Q: What chemical problem does this site on a flagellar synthesis protein from Oxalobacteraceae pose?

A: Its helices mix exposed methionines, leucines and tryptophans with acidic and basic residues, so a binder must cover greasy surface while accommodating the charges beside it. The structures and binding effects here are all computed and may be mistaken.

Q: The target sequence is: MDSHEVLSLYESVADITRQMLDAARVGNWEQLAELESRCSTQVAMIKDGEPSAAMTGVVRERKVKIIRKILEDDRQIRDITEPWMARLTTIMNNASNDRNAAQTNPTS

The starting minibinder, 71 residues long, is: SAMEELLELLQKLFKKLKRDDFSEEEVREIFDKVEELAPNVEDSPEKKAMIRFLMAQFKFRIDAKELEKKQ

How do they meet?

A: The binder's third helix runs along the site, while its first covers target E82 to M92. Each candidate adds substitutions to the parent, the best binder so far.

Q: Rate F53A, F60G and D63Y as a modification to binding.

A: Very harmful, most likely. In the third helix, A53 gives up target A24 and L32, and G60 vacates the patch around target T17, M20 and I77. Y63 reaches target C39. Removing both rings may cost buried surface, but the substitutions cannot be judged separately.

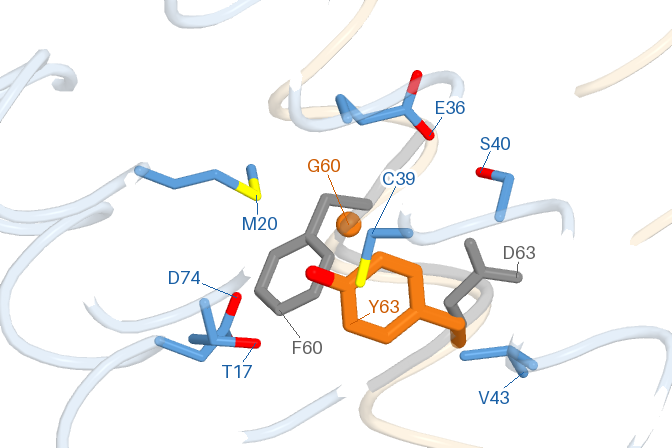
F60G and D63Y near target T17, M20, C39 and V43, with old side chains gray, new ones orange and target residues blue. Each close-up shows one of several predicted models, with close polar atoms joined by dashes; the text follows the consensus of the predictions, so the two can differ.

Q: Do A56H, R61E and Q71D leave affinity intact?

A: No, predicted affinity drops sharply, and no reliable binding mode emerges. In the parent, A56 sits against target L32 and E36, R61 pairs with target D74, and the terminal Q71 touches target I67. Glutamate at 61 could repel D74, and histidine might crowd position 56.

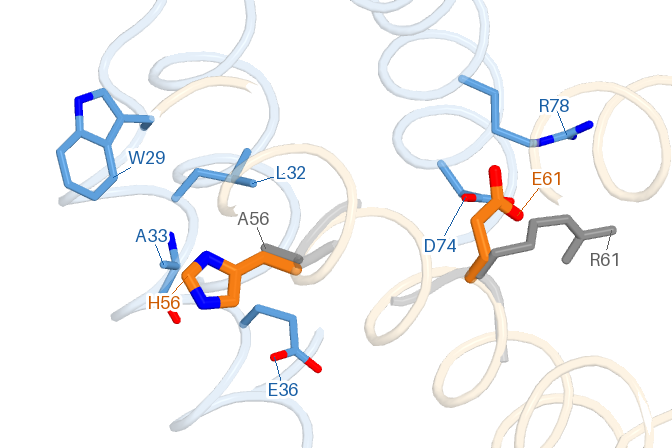
A56H and R61E, overlaid on the parent's pose, near target L32, E36, D74 and R78.

Q: Do L6D, A56S and E68T make this a weaker binder?

A: Yes, much weaker in the prediction, with its placement uncertain. The parent's L6 only grazes target M92, and E68 leans on target L71. Aspartate in place of leucine may destabilize the first helix, and serine and threonine favor helices less than the residues they replace.

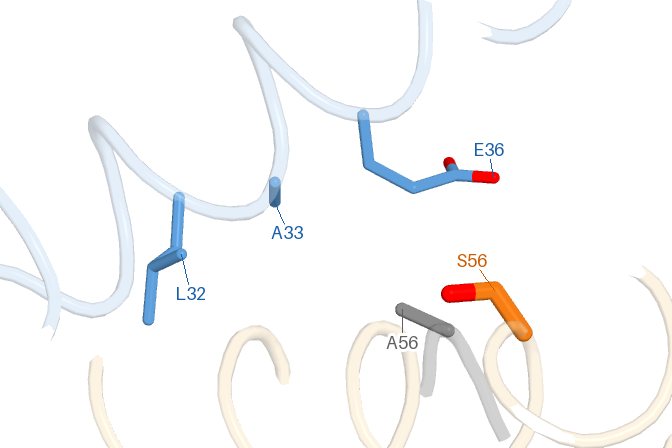
A56S beside target L32, A33 and E36.

Q: Do L10V, A49V and A56Y sacrifice binding strength?

A: Yes, predicted strength falls. The shorter V10 loses target M85, V49 moves from target W29 to W84, and Y56 keeps target E36 but loses L32. Tyrosine may be too large to nestle where alanine does.

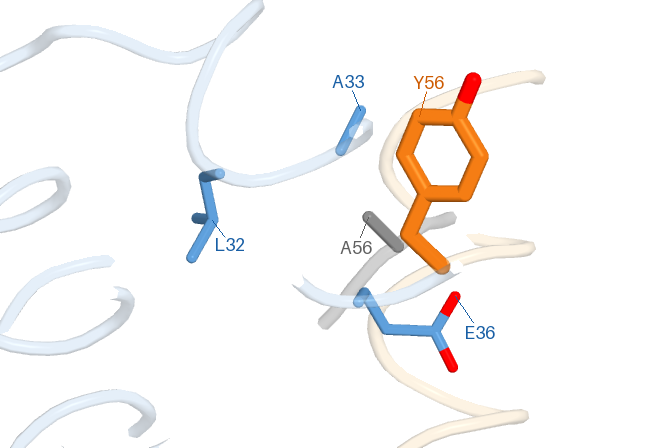
A56Y beside target L32, A33 and E36.

Q: Will the target be bound less tightly after R52I, F60G and R61H?

A: No, about equally tightly, by prediction. I52 keeps the contact with target W29, and H61 replaces the salt bridge to target D74 with a hydrogen bond. G60 again gives up the ring's contacts, so either F60 is dispensable or the other substitutions compensate. The parent stays.

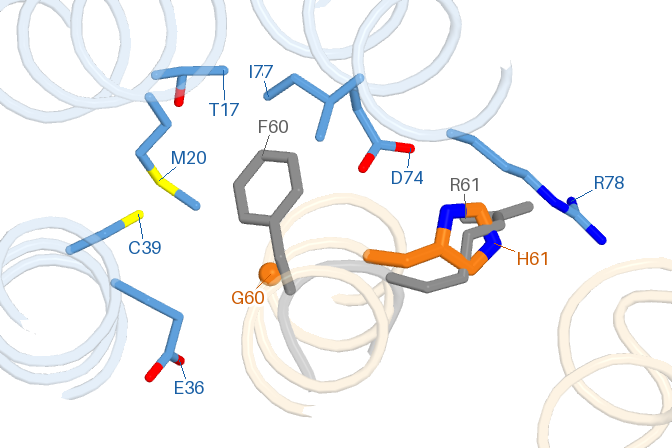
F60G and R61H near target M20, D74, I77 and R78.

Q: Would K47E, F53D and E66S likely compromise the hold on the target?

A: Unlikely; the modelled hold stays about the same, so the parent is retained. Binder E47 still touches target I91, and S66 still touches target K47. D53 trades target A24 and L32 for W29 while keeping W84, which suggests that this position need not be aromatic.

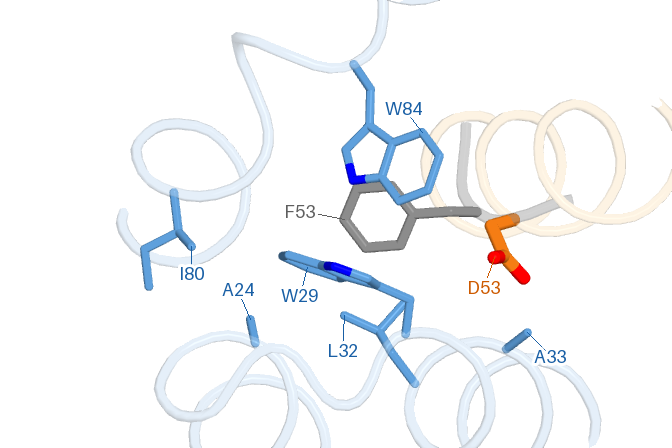
F53D among target A24, W29, L32 and W84.

Q: Rate L54F, A56R and D63Q as a modification.

A: Very harmful, most likely, and the complex cannot be modelled dependably. The parent's L54 lies against target T81, W84 and M85, and D63 against target V43. Arginine may overfill position 56, though without a trustworthy structure that remains a guess.

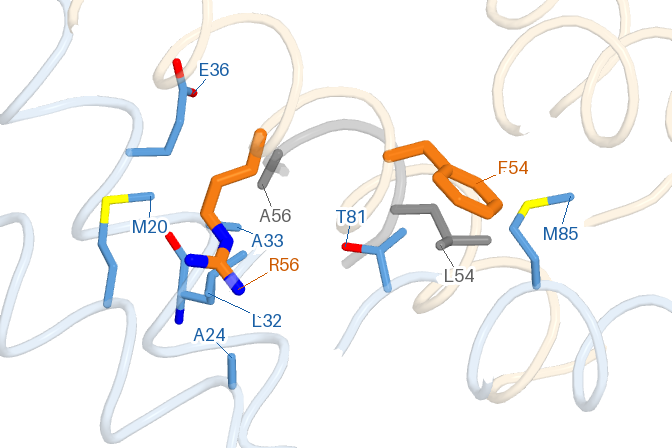
A56R and L54F, overlaid on the parent's pose, near target L32, E36, T81 and M85.

Q: Is affinity intact with K18R, A64R, E66Y and K70I?

A: No, computed affinity falls steeply. R18 loses the salt bridge to target E82, and I70 loses the one to target E50. R64 brings positive charge near target R78, while Y66 adds target V43. The poorer charge pairing may outweigh that extra packing.

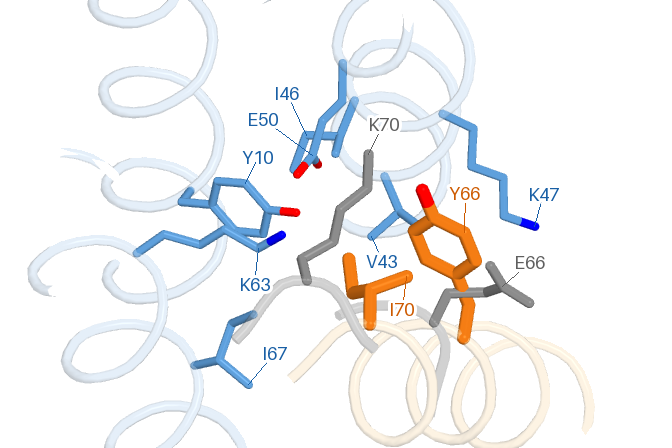
K70I and E66Y near target Y10, V43, K47 and E50.

Q: Do K47Q, L54V, F60Y and L67I make the binder weaker?

A: Yes, far weaker, as modelled. Binder Q47 and V54 lose steady contact with the target, and the first helix loses contacts with target M85. Y60 gains hydrogen bonds to target E36 and D74, and binder I67 keeps target V43 and I70. Valine may be too short to reach the hydrophobic surface from position 54.

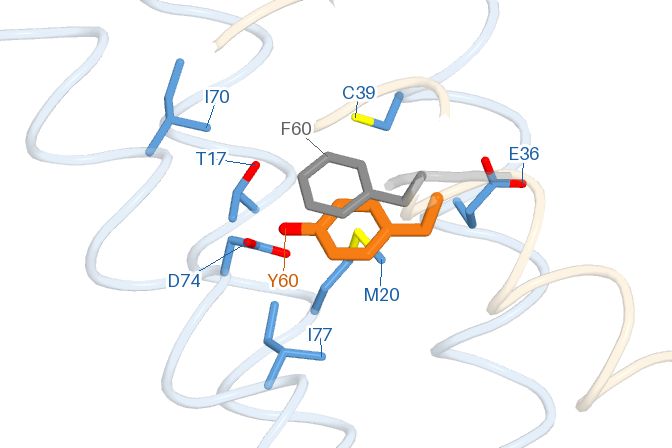
F60Y among target M20, E36, D74 and I77.

Q: Do L10F, Q57A and F58Y sacrifice strength?

A: No, predicted strength is roughly preserved, and the parent stands. F10 adds target L88 to M85, A57 loses the hydrogen bond to target T81, and Y58 only brushes T81. New packing may offset the losses, or that bond may matter little.

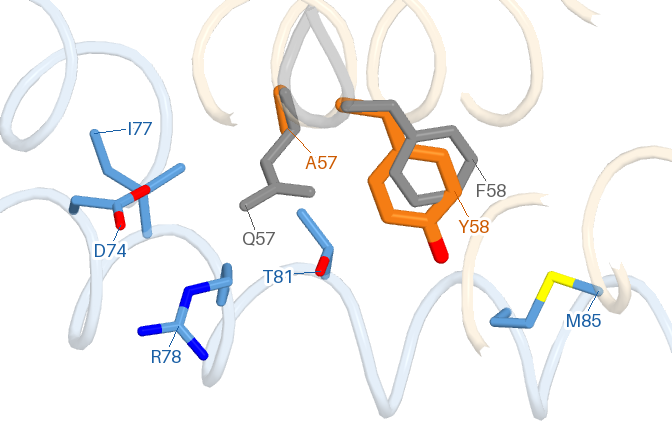
Q57A and F58Y near target I77, R78, T81 and M85.

Q: Will the target be held less tightly after L10F, F60H and Q71I?

A: Yes, much less tightly, in the prediction. F10 still touches target M85, and I71 target I67. H60 hydrogen-bonds to target D74 but loses C39 and I77. A polar ring may suit this largely nonpolar patch poorly, though lost contacts alone cannot explain the result, since one glycine candidate holds level.

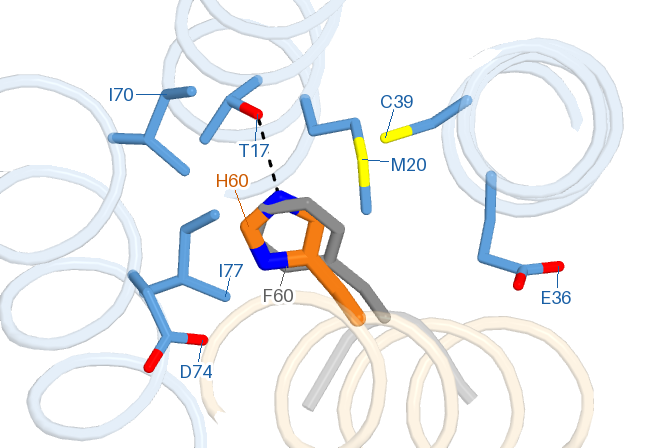
F60H among target T17, M20, C39, D74 and I77.

Q: Would M3D, L6H, E46F and L54Q compromise the hold?

A: Yes, probably severely, and no credible arrangement is predicted. The parent's M3 covers target M92, which L6 skims, and E46 pairs with target R87. These substitutions remove that pairing and make hydrophobic positions polar, plausibly a poor match for target W84, M85 and M92.

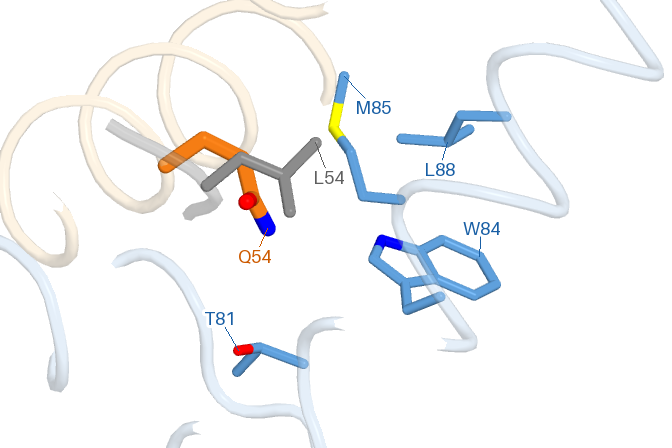
L54Q beside target T81, W84, M85 and L88.

Q: Rate L7R, R52Q, A64H and K70M as a modification.

A: Very harmful, most likely. The binder shifts, with R7 leaving target T89 and M92 for N93, and Q52 leaving target W29. H64 adds target L71, while M70 touches target I46 and K47 but cannot pair with E50. Charge at 7 and its absence at 70 may both hurt.

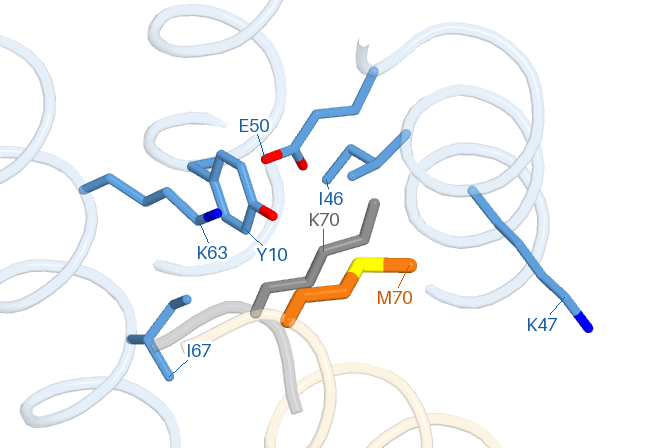
K70M near target I46, K47, E50 and K63.

Q: Do F53M, R61H and K70R leave affinity intact?

A: Predicted affinity actually increases, and this candidate becomes the parent. Flexible M53 fits against target W29, T81 and W84. H61 hydrogen-bonds to target D74 and R78, probably easing the repulsion between arginines. R70 keeps the salt bridge to target E50 and the backbone hydrogen bond to K63, while adding I46 and K47. Each is a plausible contributor.

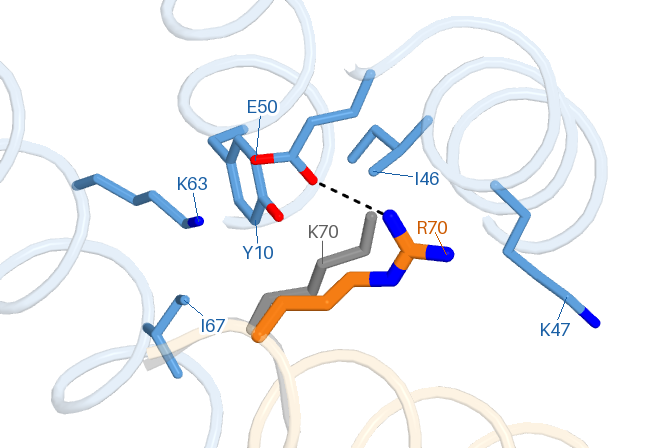
K70R near target I46, K47, E50 and K63.

Q: Do L7Y, F31I, R52I and L54F make this a weaker binder?

A: No, a stronger one is predicted, and all four carry forward. Y7 keeps target L88, T89 and M92 and adds a hydrogen bond to T89. I52 regains target W29, and F54 adds target W84 to M85, so the larger rings may cover this surface better. I31, in the second helix, makes no lasting target contact. L54F also appears in an earlier weaker candidate, so its company seems to matter.

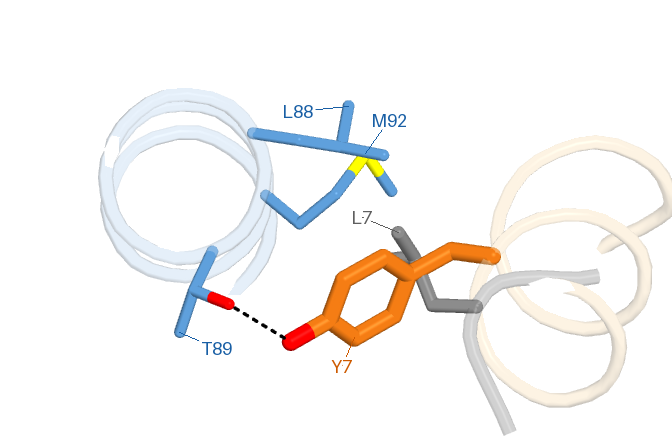
L7Y beside target L88, T89 and M92.

Q: Do L10M, Q11L, F14M and K47E sacrifice strength?

A: No, computed strength is about the same, and none is adopted. L11 exchanges a hydrogen bond to target T89 for contact with L88 and M92, and M14 trades target E82 for L88. M10 and binder E47 remain marginal. Hydrophobic gains may balance the lost hydrogen bonding.

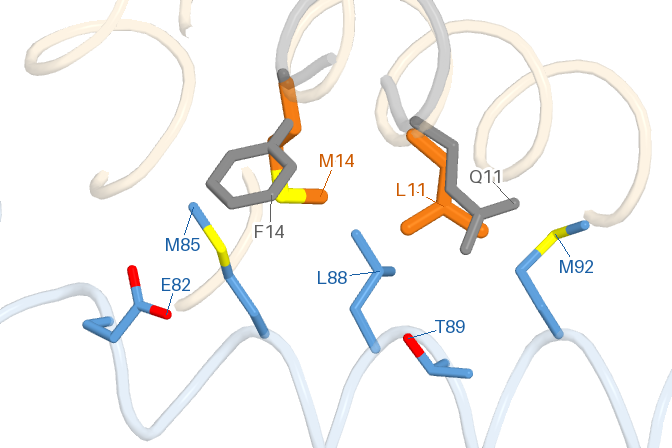
Q11L and F14M near target E82, M85, L88, T89 and M92.

Q: Will the target be bound less tightly after Q11Y, K18Y, H61Y and D63K?

A: Yes, less tightly, as modelled. Y11 loses the hydrogen bond to target T89, Y18 the salt bridge to target E82, and Y61 the hydrogen bonds to target D74 and R78. K63 turns a likely repulsion from target E36 into a salt bridge, apparently not enough to compensate.

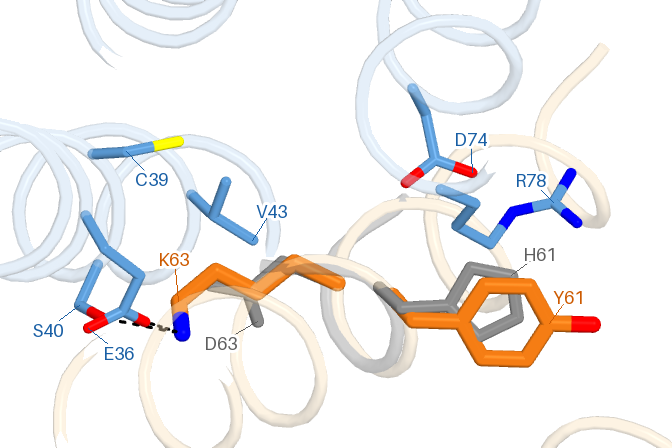
D63K and H61Y near target E36, S40, D74 and R78.

Q: Would Q57E, K59R and E68S compromise the hold?

A: Yes, the predicted hold loosens. E57 loses target T81 and places its negative charge near target D74, a plausible cause. R59 and S68 keep their contacts with target E36 and L71, respectively.

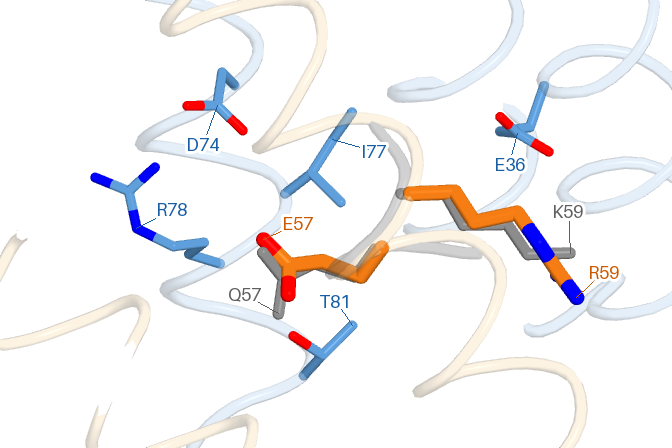
Q57E and K59R near target E36, D74, R78 and T81.

Q: Which design is best overall?

A: The one carrying L7Y, F31I, R52I, F53M, L54F, R61H and K70R, which has a confidently modelled interface and is predicted to bind far better than the start.

Its sequence is: SAMEELYELLQKLFKKLKRDDFSEEEVREIIDKVEELAPNVEDSPEKKAMIIMFMAQFKFHIDAKELEKRQ

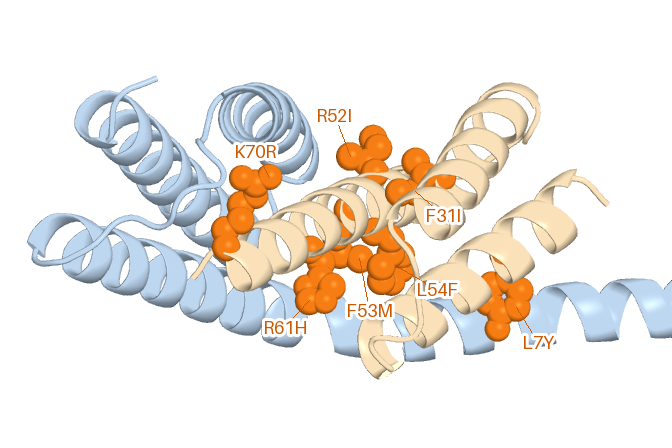
The final complex, with the target pale blue, the binder pale orange and side chains that differ from the start as orange spheres.

Q: What does this target want from a binder?

A: The predictions favor hydrophobic cover over target W29 and the stretch from W84 to M92, supplied by binder Y7, M50, I52, M53 and F54. Binder F60 and L67 extend that cover toward target M20 and V43. Among polar positions, they favor a hydrogen-bonding histidine at 61 between target D74 and R78, and positive residues at 18 and 70 facing target E82 and E50.

They lean toward keeping alanine at 56 and 64, and away from acids at 57 or 61, charge at 7, polar rings at 60, and short or polar residues at 54. Because the substitutions always come in groups, these preferences are inferences, and the predicted gains belong to the combinations.